Target, a YCII-related domain-containing protein from Actinomycetes (possibly a single domain of it): MANPTHVLVHRYTPGTGPQEGTTELDAEMRVWAELDAQLRKAGQLVEGWALSDATATFGNTGTAASSQVVFALHAVAVDSDEAAQQLAARMPHLDYGSTTVHPVMS

Starting binder, a nanobody (VHH): QVQLVESGGGLVQPGGSLRLSCAASGFDADGFWVNWYRQVPGQGLEWVTSIFFSNEQDYADSVKGRFTVSRDNPKSTVSLQMNSLKPEDTGVYYCMAMRYFFRARSHWGQGTQVTVSS

A model of the two together, with the target as the first chain:
């Protein structure tokens, strides 16, 4: 099992994205599956997590919360920041969501 | 806990048939789609076929016309009918499932061996 070099944090805007039972959803799920398979073949997928909505928030959050919520994470082992960024740019939810790329601090 | 269990693999002569099953547990009764992959000796992991939540199906060119994927949602099972088998189809066959709200998370079975040899 490789140590991760980057964590990708995936967010979406609630109420957006493809609907169940549509060809748009099938197309998006095909991309998620292709990315998963490619990363596993290359030995780059350390772990993926699907997350439900946050159940609690602690600490000082300032003024307004973001409209986007985290729904998933990828921990990956890649050769460079550029490789991680290229992977993030291929995510299929970027029209209605976002991905942030976080190098793992050593 | 989500679990997938493949079965139905075995040894078969060229031109023969096998039927693989993928039994899913720990999911709600609906809302998942299934992929079949195979690990071919010396070639790594290869996509074989998909059945989507819509029941649309897609196949790799190498298996079109010979393989048929189908779903029995009440039993939470997906089947892969493999006909006209060739030695090139030899490998470990895995089912993998994903769900809409779990799209960064794949679930894999343990695999079932298919050997096509004369």
């Amino acid at each position: 099992m490789a140590n991760p070099t980057h964590v990708l944090v995936h967010r979406y805007t609630p109420g957006t994205g493809p609907q169940e039972g549509t060809t748009e959803l099938d197309a998006e799920m095909r991309v998620w599956a292709e990315l998963d398979a490619q990363l596993r073949k290359a030995g780059q997928l350390v772990e993926g997590w699907a997350l439900s909505d946050a159940t609690a928030t602690f600490g000082n959050t300032g003024t307004a919360a973001s409209s986007q919520v985290v729904f998933a994470l990828h921990a990956v082992a890649v050769d460079s920041d550029e490789a991680a960024q290229q992977l993030a740019a291929r995510m299929p939810h970027l029209d209605y969501g976002s991905t942030t790329v976080h190098p793992v601090m050593s | 806990q989500v679990q997938l269990v493949e079965s139905g693999g075995g040894l078969v002569q060229p031109g023969g048939s096998l039927r693989l099953s993928c039994a899913a547990s720990g999911f709600d009764a609906d809302g998942f789609w299934v992929n079949w992959y195979r690990q071919v000796p010396g070639q790594g992991l290869e996509w074989v076929t998909s059945i989507f939540f819509s029941n649309e199906q897609d196949y790799a060119d190498s298996v079109k016309g010979r393989f048929t994927v189908s779903r029995d949602n009440p039993k939470s099972t997906v089947s892969l009918q493999m006909n006209s088998l060739k030695p090139e189809d030899t490998g470990v066959y895995y089912c993998m499932a994903m769900r809409y709200f779990f799209r960064a998370r794949s679930h894999w079975g343990q695999g079932t061996q298919v050997t096509v040899s004369s």

The site combines a helical stretch of the target, from L25 to K41, with neighbouring strands and loops. The helix offers nonpolar surface at M29, W32 and A33, among charged residues such as D26, E28, R30, D36 and R40. The nanobody's CDR1, CDR2 and framework meet this helix, while CDR3 also reaches the target's strands at G48, A50, F71 and H74. Numbering is sequential along each chain and follows no antibody scheme.

All structures and outcomes here are computed rather than measured. Each candidate carries one binder mutation and is compared with the parent sequence, the best design up to that point.

Set against the parent sequence, M98→L is predicted to underperform. In CDR3, M98 rests against W32 and A33 of the target helix, and with leucine the model finds no reliable binding arrangement. Leucine is just as nonpolar but shorter and branched, so shape may matter here. Methionine stays.

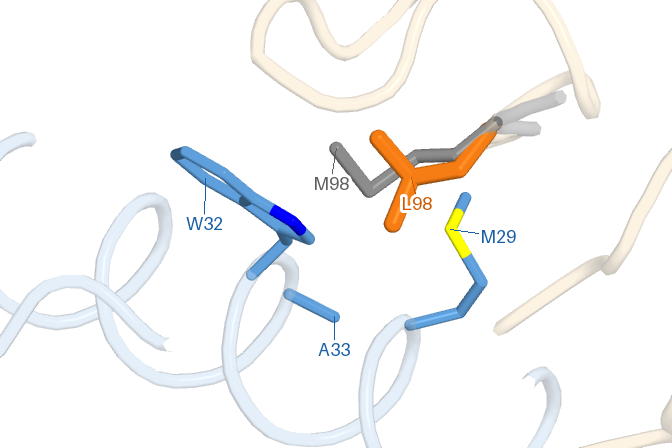
M98→L, with the old side chain in gray, the new one in orange, and target residues M29, W32 and A33 in blue. Each close-up shows one of several predicted models, with close polar atoms joined by dashes; the discussion ignores those that don't recur across predictions.

Where S106→M is made, predicted affinity slips. This CDR3 serine hydrogen-bonds to target D36 and R40, whereas the methionine candidate cannot be placed with confidence. A longer side chain without a hydroxyl plausibly sits badly against this charged part of the helix.

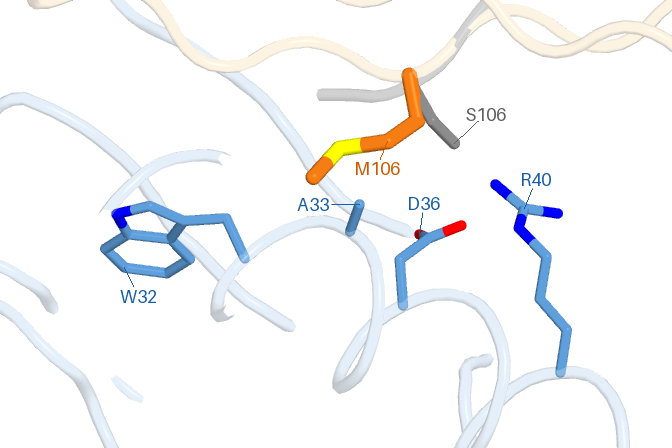
S106→M beside target residues W32, A33, D36 and R40.

Per the model, M98→T probably lowers affinity for the target. No dependable complex emerges to replace the one in which methionine covers target W32 and A33. Threonine is short and partly polar, and may be unable to reach across that nonpolar surface.

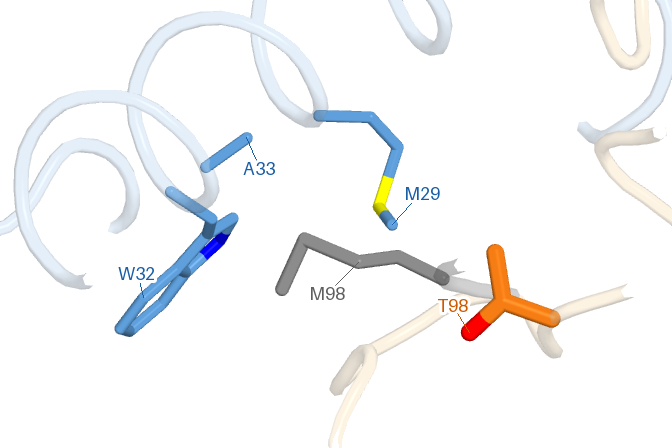
M98→T with target residues M29, W32 and A33.

The candidate bearing S106→G outperforms the parent sequence in the prediction. The serine's hydrogen bonds to target D36 and R40 give way to a bond from the glycine backbone to D36. Nearby, binder M98 gains contact with target M29, and the backbone of binder A104 bonds to target H74. Removing the side chain seems to let CDR3 settle closer, and G106 is carried forward.

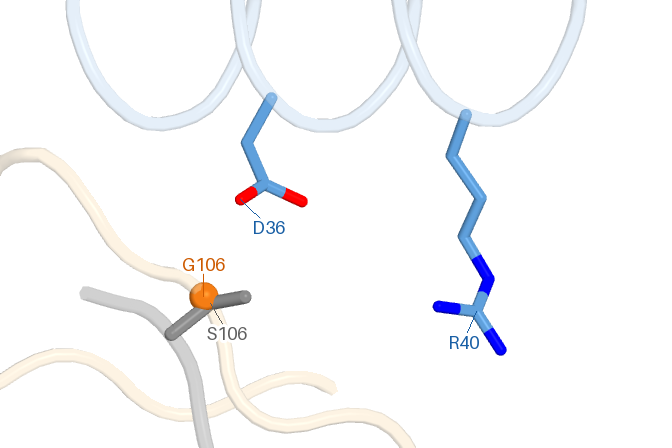
S106→G beside target residues D36 and R40.

With A104→E, computed affinity falls steeply. The CDR3 alanine lies against target W32 and H74, its backbone bonded to the histidine, and the glutamate candidate has no trustworthy pose. A likely reason is that a snug spot beside aromatic rings offers a carboxylate too little room and too little water.

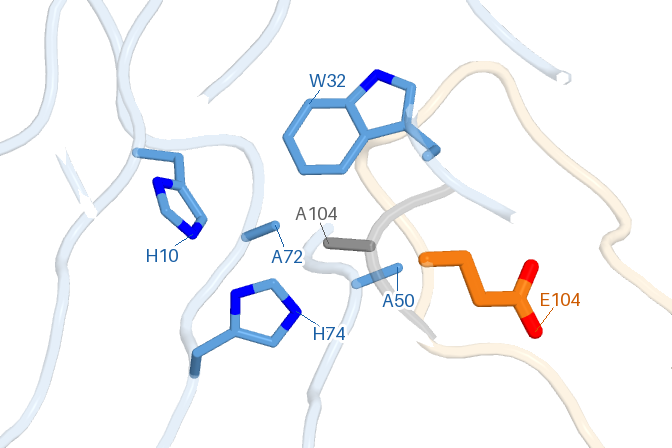
A104→E laid onto the parent's pose, among target residues H10, W32, A50, A72 and H74.

The model suggests that F52→L weakens binding. In CDR2, leucine touches target D26 just as phenylalanine does, but the surroundings shift. Binder D58 stops packing against target R30, and binder R105 comes near the like charge of target R40. These changes may outweigh the new contact of binder W33 with target R30 and a new backbone bond from binder G106 to target R40. Phenylalanine stays.

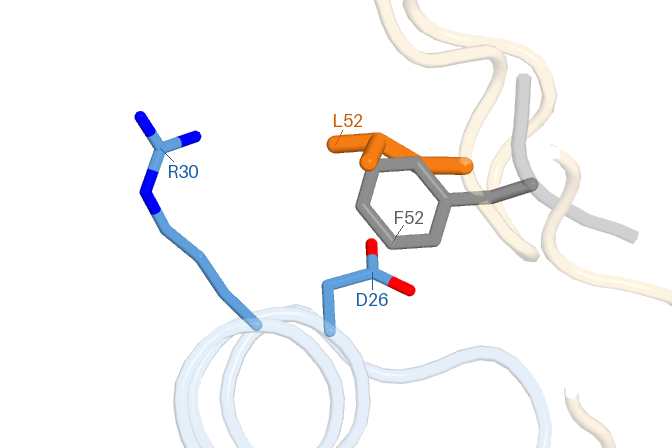
F52→L with target residues D26 and R30.

Relative to the parent sequence, G106→Y is predicted to do far worse. Glycine brings its backbone within hydrogen-bonding distance of target D36, while tyrosine leaves the binder without a convincing placement. Such a close approach probably leaves no space for an aromatic ring.

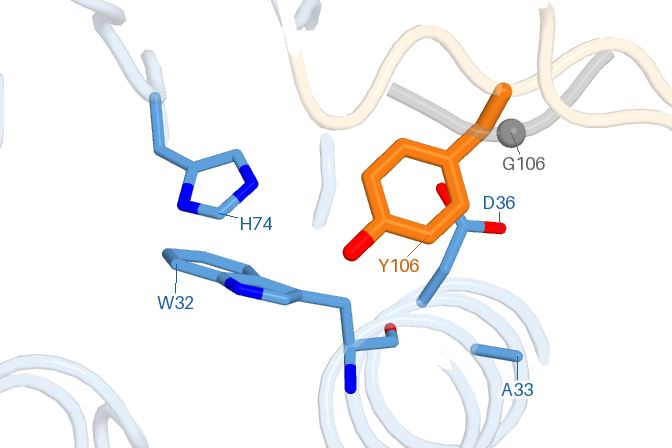
G106→Y overlaid on the parent's pose, with target residues W32, A33, D36 and H74.

Where D58→W is made, modelled affinity drops sharply. D58, in CDR2, lies against target R30 and forms a salt bridge with it. Tryptophan can stack on arginine in other settings, but this candidate yields no reliable complex. The lost charge pairing, the added bulk or both could be responsible.

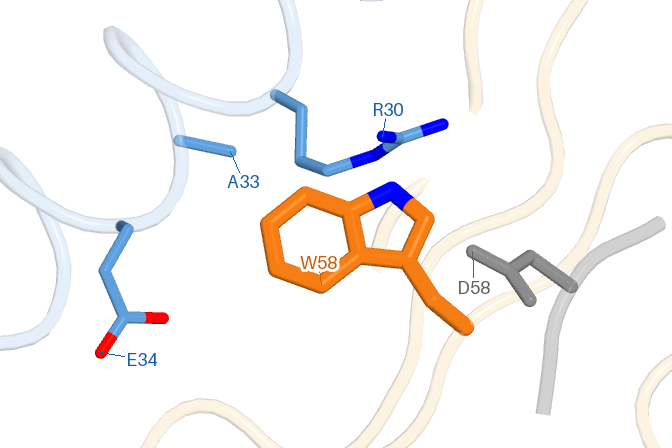
D58→W near target residues R30, A33 and E34.

By the model's estimate, M98→F reduces affinity. Methionine now spans target M29, W32 and A33, and with phenylalanine the pose becomes uncertain. Since leucine and threonine also fall short, the position appears to need methionine's slender, flexible reach more than nonpolar character alone.

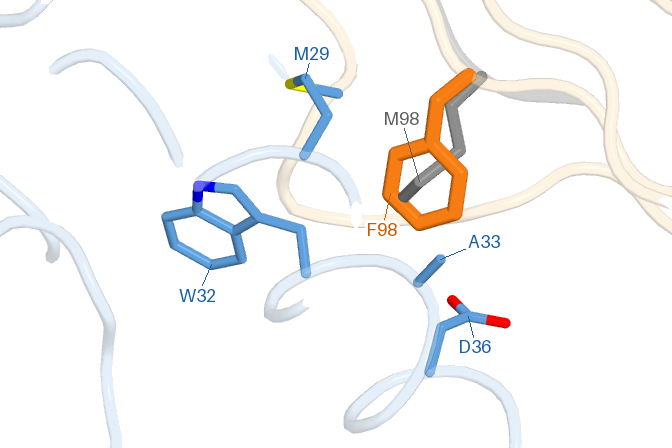
M98→F with target residues M29, W32, A33 and D36.

G106→R ranks far below the parent sequence in the prediction. Arginine might in principle pair with target D36, the partner of the glycine backbone, but no credible arrangement results. With serine, methionine and tyrosine all inferior to glycine too, the simplest inference is that this position needs the absence of a side chain, or the backbone freedom that comes with it.

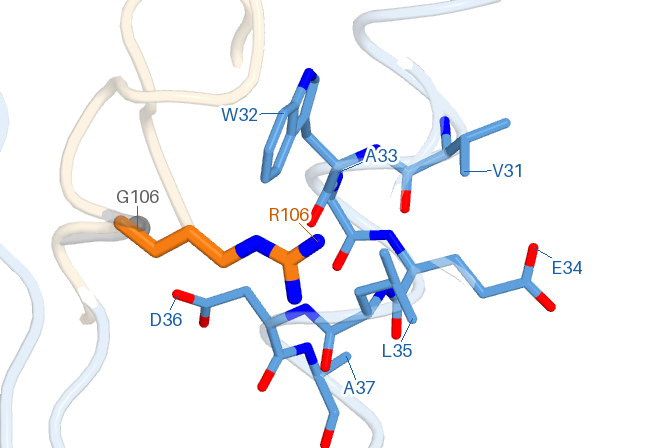
G106→R laid onto the parent's pose, along target residues V31 to A37.

Once A104→W is introduced, expected affinity declines. Alanine's fit against target W32 and H74 is not replaced by any well-defined aromatic stacking, because the binder's position is no longer clear. As glutamate also does poorly, limited space is a plausible common cause.

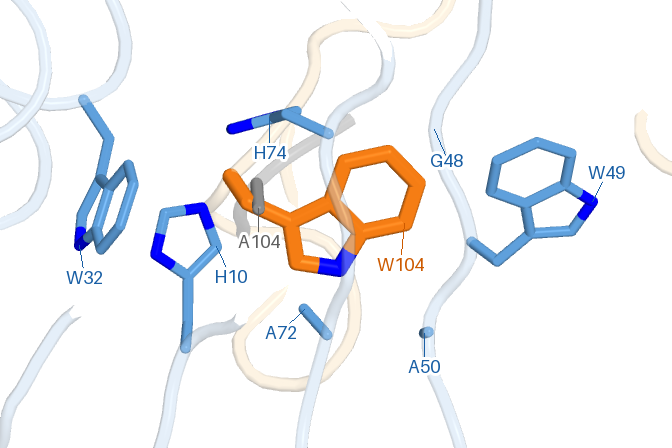
A104→W among target residues including H10, W32, A50 and H74.

Per the model, R103→N probably lowers affinity a great deal. This CDR3 arginine forms a salt bridge with target E28 and lies along M29, W32 and F71, so both its charge and its length are in use. Asparagine is neutral and much shorter, which may explain why the candidate has no settled pose.

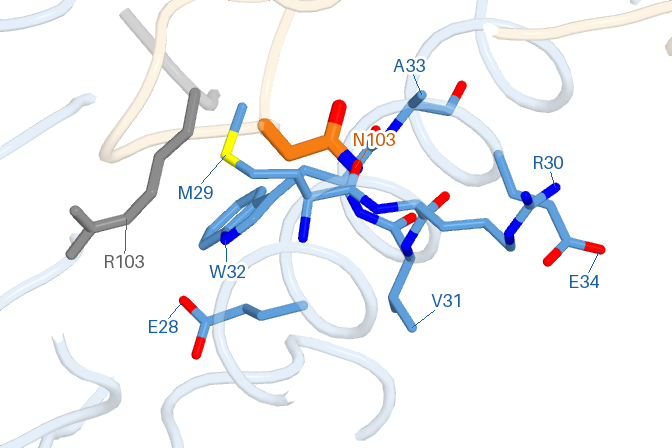
R103→N overlaid on the parent's pose, along target residues E28 to E34.

Compared with the parent sequence, R105→V is predicted to come out ahead. Arginine at this CDR3 position makes a salt bridge with target E47 and a hydrogen bond to the backbone of G48. Valine gives these up and nestles against the target strand at G48, W49 and A50. A compact side chain that favors extended backbone may gain more here than a flexible charged one does from polar bonds. V105 is carried forward.

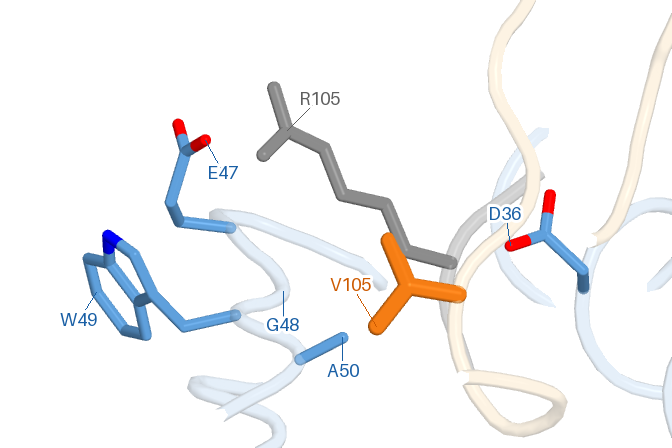
R105→V with target residues D36, E47, G48, W49 and A50.

Where Y100→L is made, predicted affinity is roughly preserved. Leucine touches target E20 and L25, as the CDR3 tyrosine does, although binder Y37 loses a hydrogen bond to the backbone of target A33. The aromatic ring seems dispensable for this contact, but without a gain the parent keeps Y100.

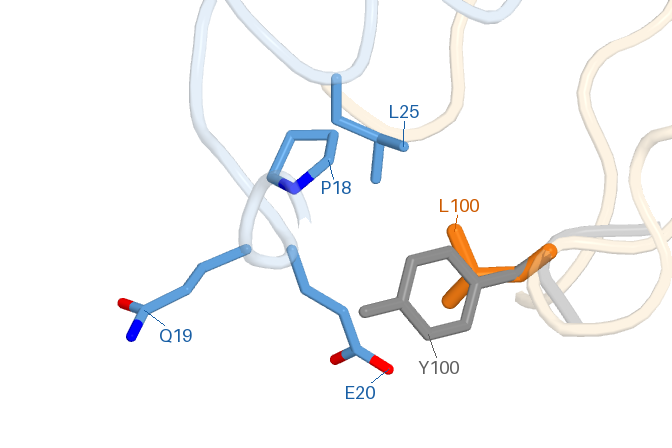
Y100→L beside target residues P18, Q19, E20 and L25.

According to the model, Y100→R probably leaves affinity about the same. Arginine keeps the contact with target E20, without forming a salt bridge, and drops the one with L25. The bond from binder Y37 to target A33 is again lost. The position appears tolerant of quite different chemistry, and tyrosine remains.

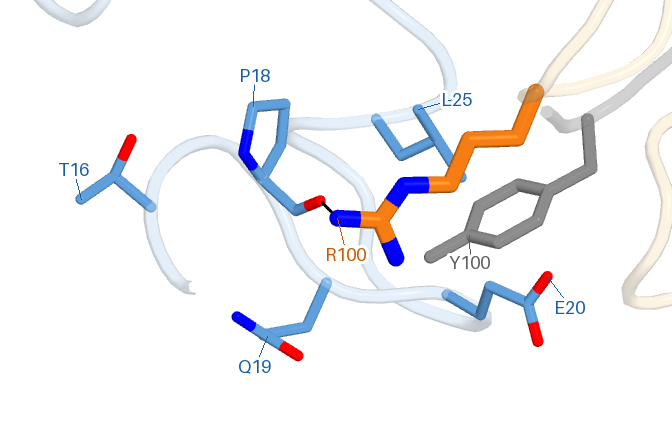
Y100→R beside target residues T16, P18, Q19, E20 and L25.

The candidate with W33→L outperforms the parent sequence in the computation. In CDR1, tryptophan covers target L25, D26 and M29, while leucine touches only M29. Binder Y100, however, now hydrogen-bonds to target D26 and leans on M29, although binder Y37 loses its bond to the backbone of target A33. The smaller residue may free the tyrosine to fit the helix better. L33 is carried forward.

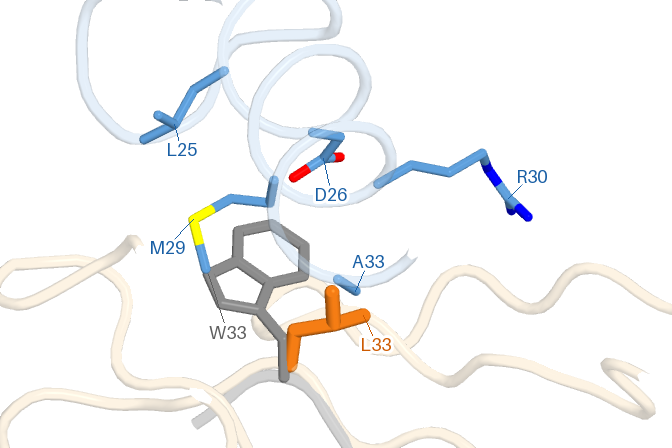
W33→L with target residues L25, D26, M29, R30 and A33.

With F52→G, modelled affinity slips. Phenylalanine lies against target D26 and R30 in this parent, and glycine makes no lasting contact. Binder F53 picks up target M29, but binder Y100 loses its hold on target D26 and M29, and binder F102 parts from target L51. Taken with the leucine result, this suggests that the ring helps to position the binder beyond its own contacts.

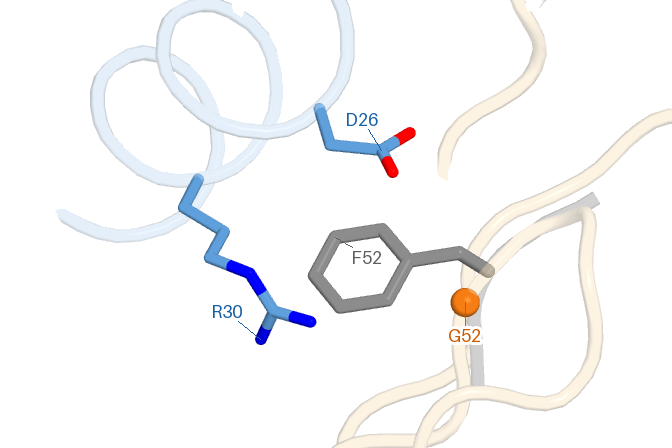
F52→G beside target residues D26 and R30.

Per the model, F102→R probably boosts affinity. The CDR3 phenylalanine rests on target A50, L51 and S52. Arginine keeps contact with L51, reaches F71, hydrogen-bonds to target Y12 and the L51 backbone, and forms a salt bridge with target D53. It seems to satisfy polar groups that a phenyl ring cannot, while still supplying nonpolar contact. R102 is kept.

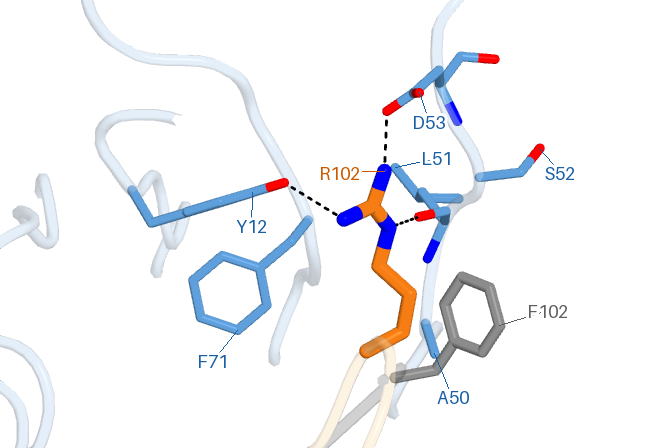
F102→R among target residues Y12, A50, L51, S52, D53 and F71.

The best design overall combines W33→L, F102→R, R105→V and S106→G. It is predicted to be far better than the starting nanobody, and its interface is modelled with confidence.

Final sequence: QVQLVESGGGLVQPGGSLRLSCAASGFDADGFLVNWYRQVPGQGLEWVTSIFFSNEQDYADSVKGRFTVSRDNPKSTVSLQMNSLKPEDTGVYYCMAMRYFRRAVGHWGQGTQVTVSS

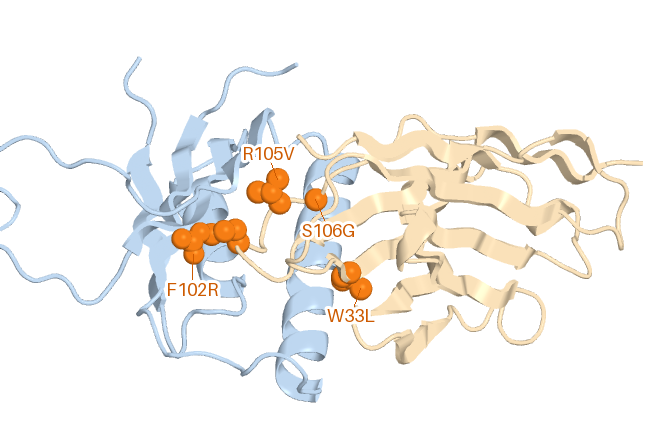
The whole final complex, with the target in pale blue, the binder in pale orange and the side chains that differ from the start as orange spheres.

Against this target, the predictions favor a CDR3 that fits closely across both helix and strands. Binder position 98 suits a flexible methionine over target M29, W32 and A33. Positions 104 and 106 do best as alanine and glycine, whose backbones bond to target H74 and to D36 and R40 respectively. Between them, a compact nonpolar valine at 105 suits the target strand from G48 to A50.

Charge is favored at particular places: binder R102 with target D53, binder R103 with target E28, and binder D58 with target R30. A salt bridge alone does not make a residue the best choice, as position 105 shows, and both favored arginines also lie against nonpolar surface. Along the helix, the predictions prefer phenylalanine at binder position 52 and leucine over tryptophan at 33. Binder position 100 accepts leucine or arginine while W33 is present, but that tolerance is untested once the tyrosine bonds to target D26.

The changes to avoid in the binder, on these predictions, are added bulk at 104 or 106, a branched or aromatic replacement at 98, a smaller side chain at 52, and swaps that strip the charge from 58 or 103.